Shaping a minibinder against an anti-sigma factor antagonist

The starting design is a helical minibinder of 89 residues that rests its fourth and fifth helices against an anti-sigma factor antagonist from Alteromonadaceae. Every structure and binding outcome here is computed rather than measured.

Target sequence: MKISTQALPQNELLISIEGEFDALGCQSTKNEWDAISTQDNQLDIVLDLSATTFLDSSGVGAIVFLFKRIRAKRGSMKICGANGQPLELLDLLRVHRAIPITSSLHH

Starting binder sequence: SDDELYDRAAEAIRTGDRERFEEFLRELRERYGDDAAAIQDAARDVQRRAGVSEFLIEYMDALFDLAAELEVDPHLVFYLPYESLTRHQ

Along the binder's fourth helix, Y59 lies against target C26, G61, A62 and F65. Binder A62, L63 and L66 cover a nonpolar stretch around target V60 and V64, and binder D65 pairs with target K68. From the fifth helix, L76 and L80 meet target leucines, while S84 and R87 reach acidic target residues. Each round alters the running best, initially this design, and substitutions carry forward only if they improve on it.

What does L66W do in the fourth helix? It is predicted to be harmful. Binder L66 touches target V64 and A98. Tryptophan keeps both, reaches target F67, V95 and I99, and hydrogen bonds to the backbone of target L93. However, binder L70 loses target R97 and binder R87 loses its salt bridge to target D22, so making room for the ring may unsettle other parts of the interface.

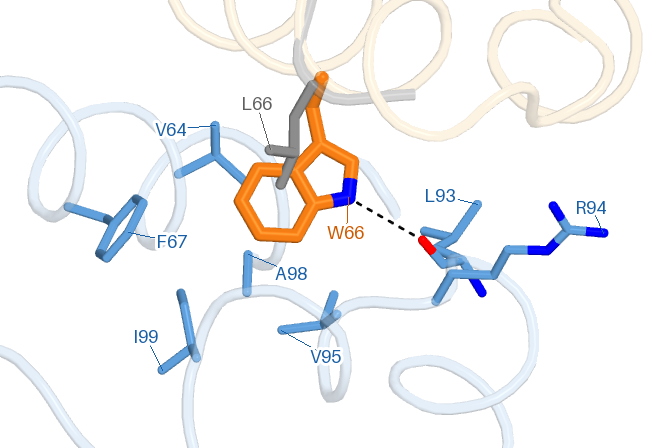
L66W near target V64, F67, L93 and A98, with the old side chain gray, the new one orange and target residues blue. Dashes in these pictures mark polar contacts in a single prediction; the discussion ignores those that don't recur across predictions.

How does D65E fare? It is predicted to be harmless, though it brings no gain. Glutamate forms the same salt bridge to target K68 as aspartate, suggesting that the flexible lysine accommodates either length of acid.

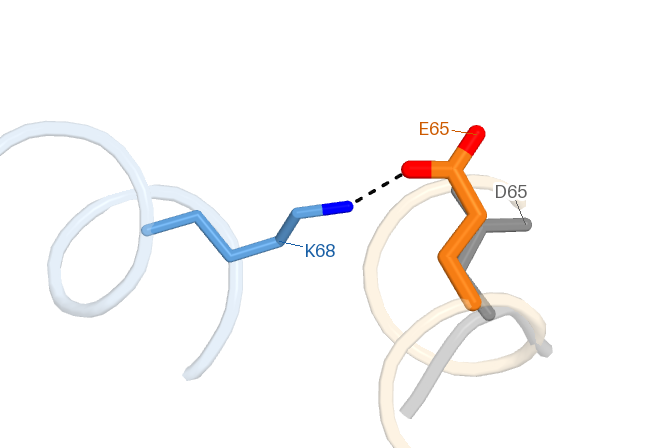
D65E beside target K68.

What follows from L70K with L76F? The pair underperforms in silico. Binder L70 lies against target R94 and R97, whereas lysine hydrogen bonds to R97 and touches target A98. Phenylalanine at 76 gives up the leucine's contact with target L92, and binder V72 loses target L93. Reduced nonpolar coverage may be the cost, but neither substitution can be blamed alone.

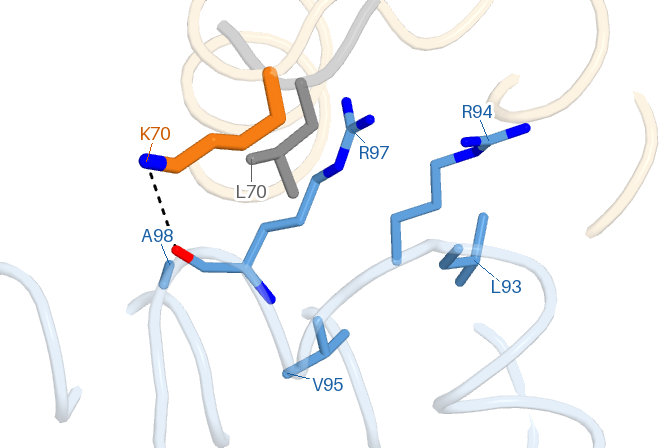
L70K near target R94, R97 and A98.

What happens with Y59A? The result is a far poorer predicted binder. Tyrosine spans target C26, G61, A62 and F65, while alanine reaches only G61. The target's small glycine and alanine probably leave a hollow that a ring can fill and a methyl group cannot.

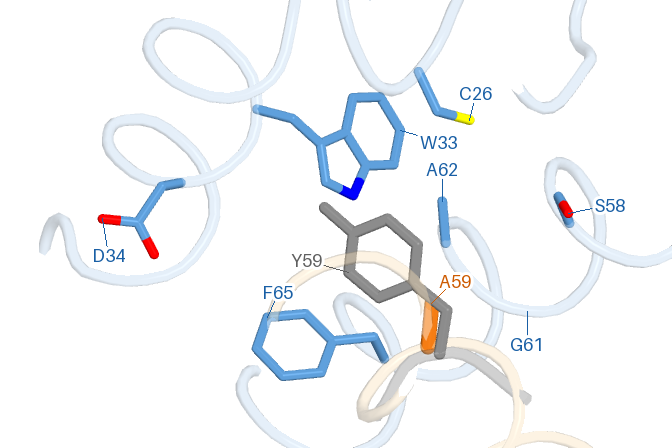
Y59A facing target C26, G61, A62 and F65.

How about F55L together with Y59N? This is predicted to diminish binding sharply. Leucine at 55 keeps target Q27 and K30 but loses C26, and asparagine at 59 retains only target G61 and A62. A new hydrogen bond from binder S53 to target Q27 does not appear to make up for the missing ring contacts.

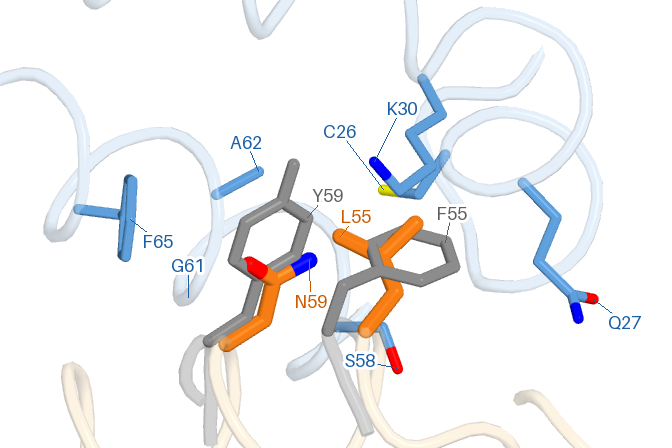
F55L and Y59N near target C26, Q27, K30, G61 and F65.

What comes of A62L with D65M? The combination is predicted to be very harmful. Binder A62 originally sits against target V64 and F65, and methionine cannot reproduce the salt bridge to target K68. The variant cannot be placed reliably on the target, so there are no new contacts to explain the loss.

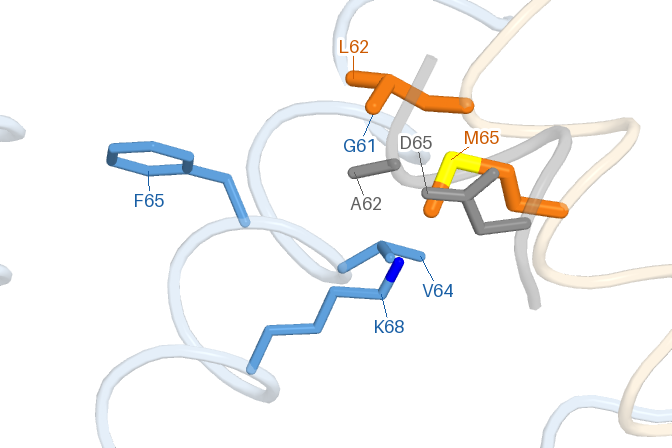
A62L and D65M with target V64, F65 and K68.

How do A62P and L63M fare together? They underperform badly in silico. Proline still touches target V64 and F65, while methionine at 63 keeps target V60 but trades S57 and L93 for G61. Proline lacks the backbone hydrogen that a helix relies on and may distort this one, although its effect is not separated from the methionine's.

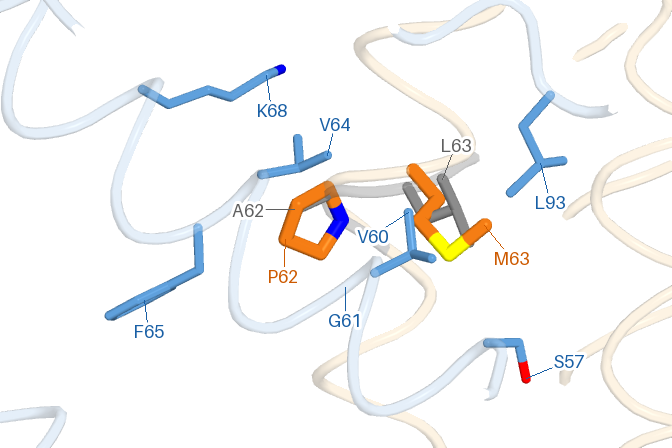
A62P and L63M near target V60, G61, V64 and F65.

What does F55L do alone? Predicted binding is about unchanged. Leucine keeps target K30 and lets go of C26 and Q27, so those contacts seem dispensable at this position. This points to Y59N as the main liability in the earlier round that combines the two.

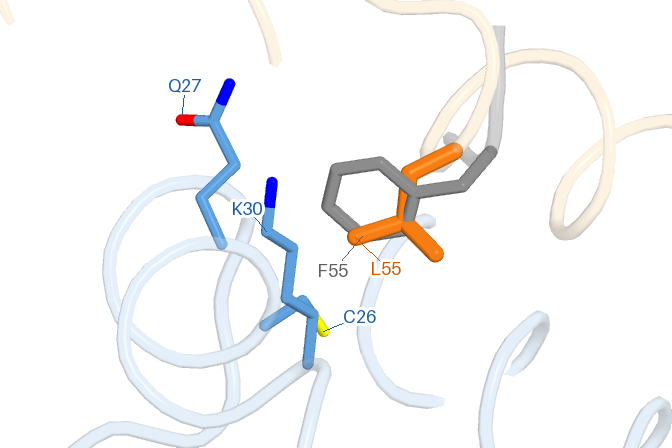
F55L beside target C26, Q27 and K30.

And what of F55I? It is predicted to be harmless too, and the starting design remains the running best. Isoleucine likewise retains only target K30, while binder Y59 picks up target W33. Position 55 apparently does not need an aromatic ring.

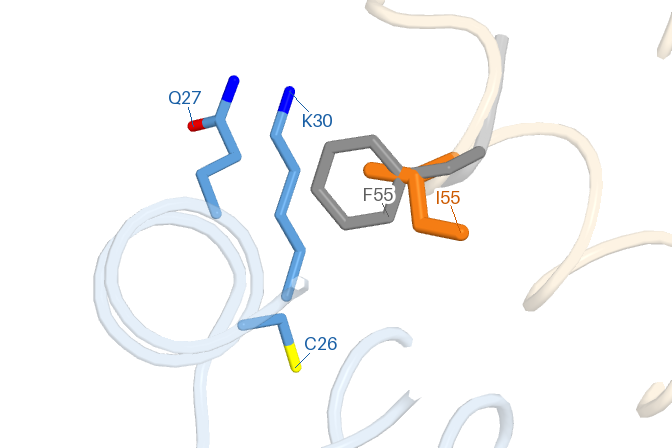
F55I beside target C26, Q27 and K30.

What is the effect of L56Y? It gives a poorer predicted binder. Leucine touches target Q27, whereas tyrosine lies against target S58, and binder L63 loses target S57, V60 and L93. The larger side chain may change how the fourth helix is seated.

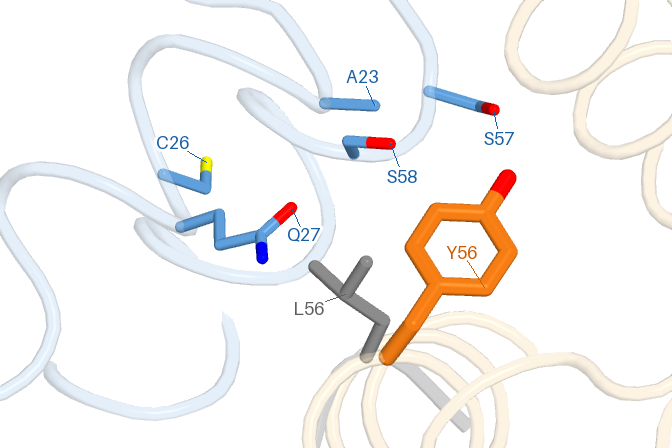
L56Y near target A23, Q27 and S58.

What happens when A62L accompanies L80F? The variant roughly matches the running best in silico. Leucine at 62 keeps target F65 and exchanges V64 for K68, which loses its salt bridge to binder D65. Phenylalanine at 80 keeps target L89 and swaps S57 and L93 for L92. New backbone hydrogen bonds, from binder E71 to target R94 and binder V77 to target S57, may compensate. Leucine at 62 is thus tolerable in at least one setting.

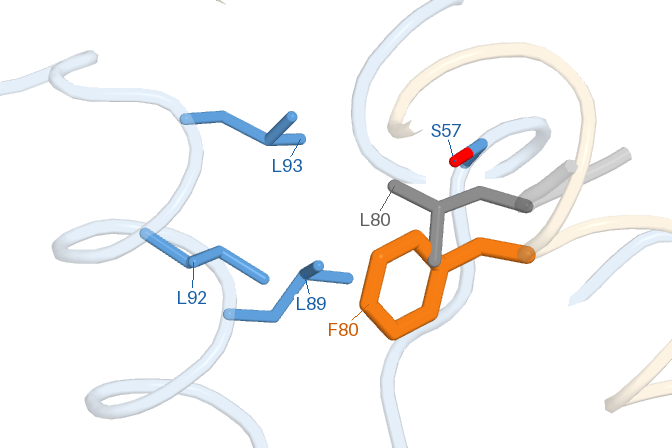
L80F among target S57, L89, L92 and L93.

How does Y59S with H88W turn out? It is predicted to be strongly harmful. Tryptophan at 88 preserves the histidine's contacts with target D22 and L24 and adds E20, but serine at 59 reaches only target G61. The resemblance to Y59A suggests that the missing tyrosine ring matters, although H88W is not tested alone.

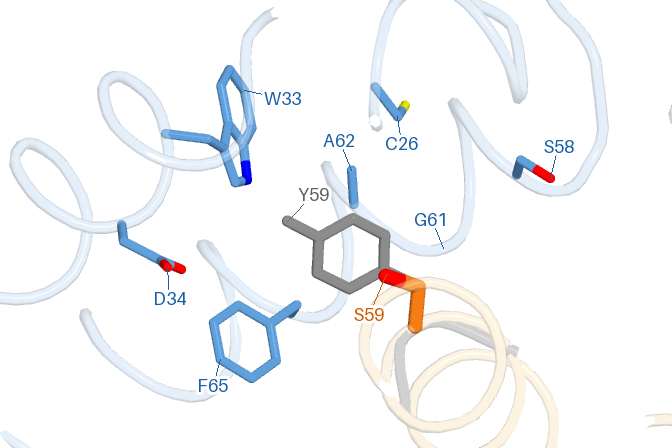
Y59S facing target C26, G61, A62 and F65.

What do F78L and Y82F do in the fifth helix? Together they are predicted to boost binding, and this variant becomes the running best. Neither position holds a consistent contact with the target before or after, and binder L63 and V72 actually lose contacts. The interface contacts do not explain this gain.

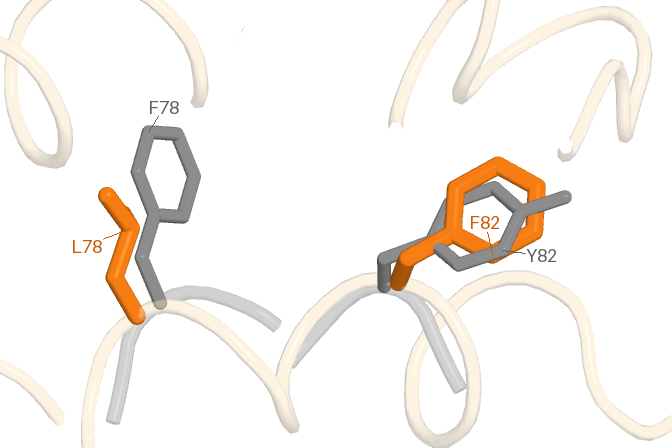
F78L and Y82F, with no target residue close enough to be drawn.

What about A62W? It is predicted to diminish binding severely. Alanine fits against target V64 and F65, but the tryptophan variant finds no dependable position on the target. The double ring may be too bulky for this spot, though no contacts are available to confirm that.

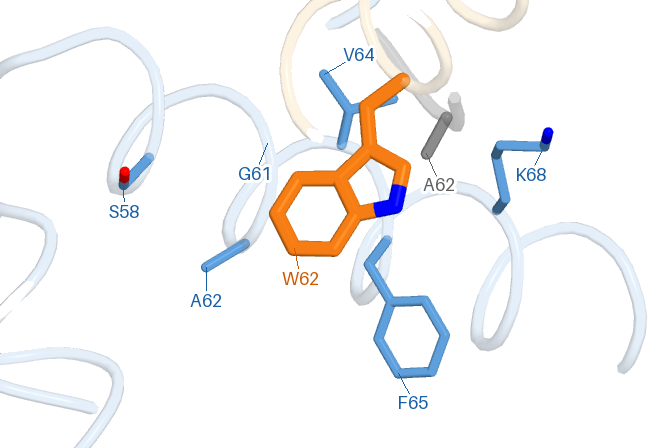
A62W with target G61, V64, F65 and K68.

What comes of F55M with M60Q? The pair outperforms the running best in silico and is carried forward. Methionine at 55 covers target C26, Q27 and K30, as phenylalanine does. At 60, where methionine simply leans on target S57, glutamine adds hydrogen bonds to target S57 and S58. An amide plausibly suits these serines better, though the credit belongs to both substitutions jointly.

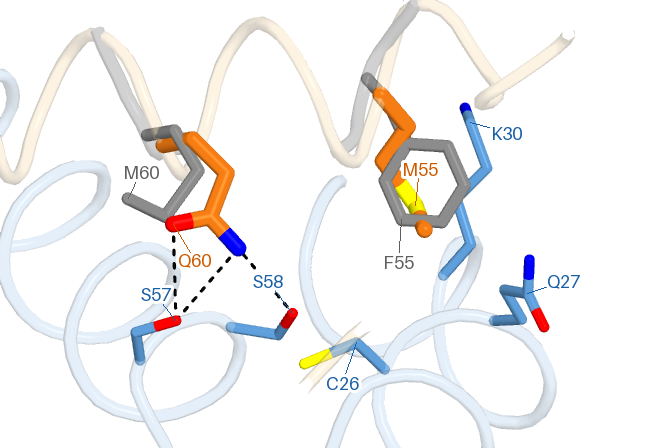
F55M and M60Q near target C26, Q27, K30, S57 and S58.

Where do Q60F and S84N lead? They give a much poorer predicted binder. Phenylalanine touches target S57 and S58 but cannot make glutamine's hydrogen bonds. Asparagine at 84 hydrogen bonds to target S57, giving up serine's bonds to target D56 and S58. Either substitution, or both, may leave this polar patch less well partnered.

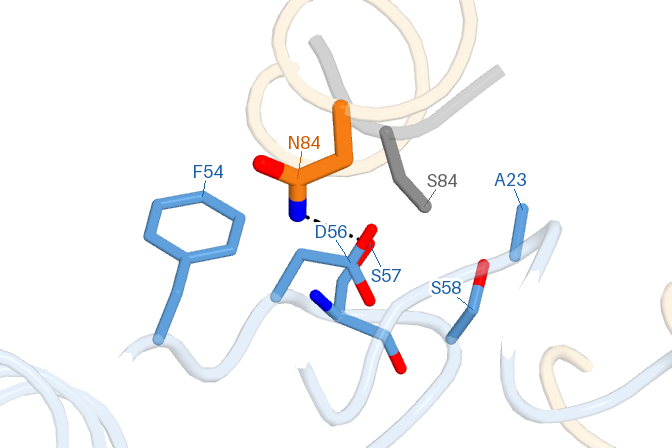
S84N near target D56, S57 and S58.

How does D65E fare alongside L70Q? The pair is predicted to be neutral and is not kept. Glutamate again pairs with target K68. Glutamine at 70 loses target A98 but stays against target R94 and R97 and gains a backbone hydrogen bond to R94, suggesting that this position can accept a polar side chain.

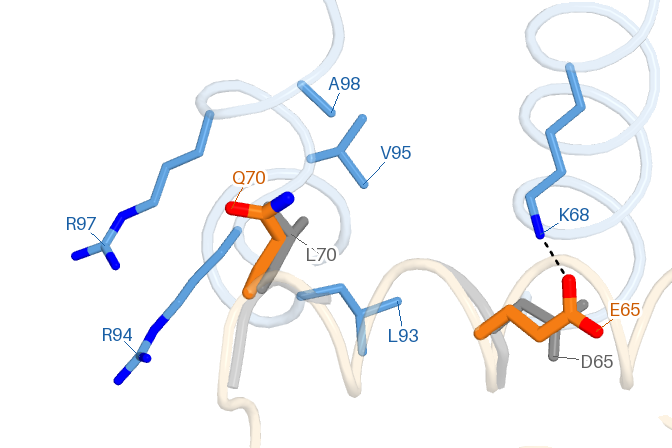
L70Q and D65E near target K68, R94 and R97.

What does P81M do in the fifth helix? It is predicted to be helpful and joins the running best. Proline and methionine both only graze target S57, so the local contact does not explain the gain. Binder L63 regains target L93, and removing a proline may let the helices settle more favorably.

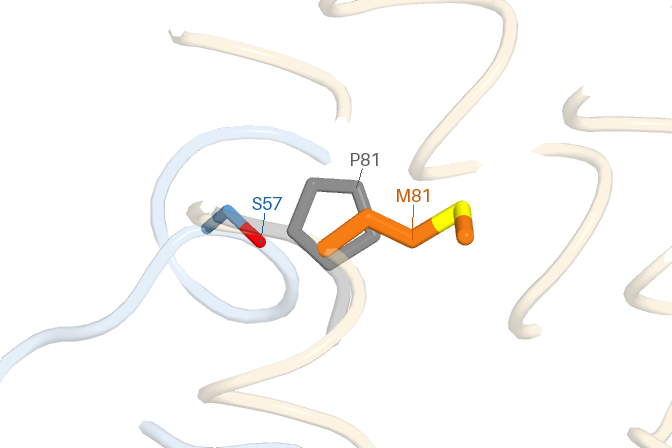
P81M beside target S57.

The best design overall carries F55M, M60Q, F78L, P81M and Y82F. It is a far better predicted binder than the starting design, and its interface is modelled with confidence.

Final binder sequence: SDDELYDRAAEAIRTGDRERFEEFLRELRERYGDDAAAIQDAARDVQRRAGVSEMLIEYQDALFDLAAELEVDPHLVLYLMFESLTRHQ

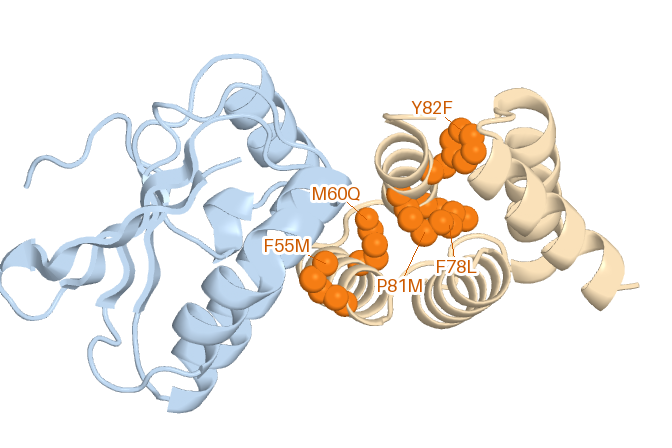
The final complex, with the target pale blue, the binder pale orange and side chains that differ from the start as orange spheres.

Against this target, the predictions favor an interface built around binder Y59, whose ring lies over target G61 and F65. Nearby, they favor alanine at binder 62 and leucines at 63 and 66 against target V60 and V64, with binder L76 and L80 covering the target's leucines. The target's D56, S57 and S58 appear to want hydrogen bonding partners, supplied by binder Q60 and S84. Either acid at binder 65 can meet target K68, binder R87 faces target E20 and D22, and binder 55 accepts several nonpolar side chains. Positions with little direct contact, such as binder 78, 81 and 82, are also worth varying. The predictions argue against shrinking binder 59 or putting large rings at 56, 62 or 66 and, less certainly, against proline at 62 or phenylalanine at 60.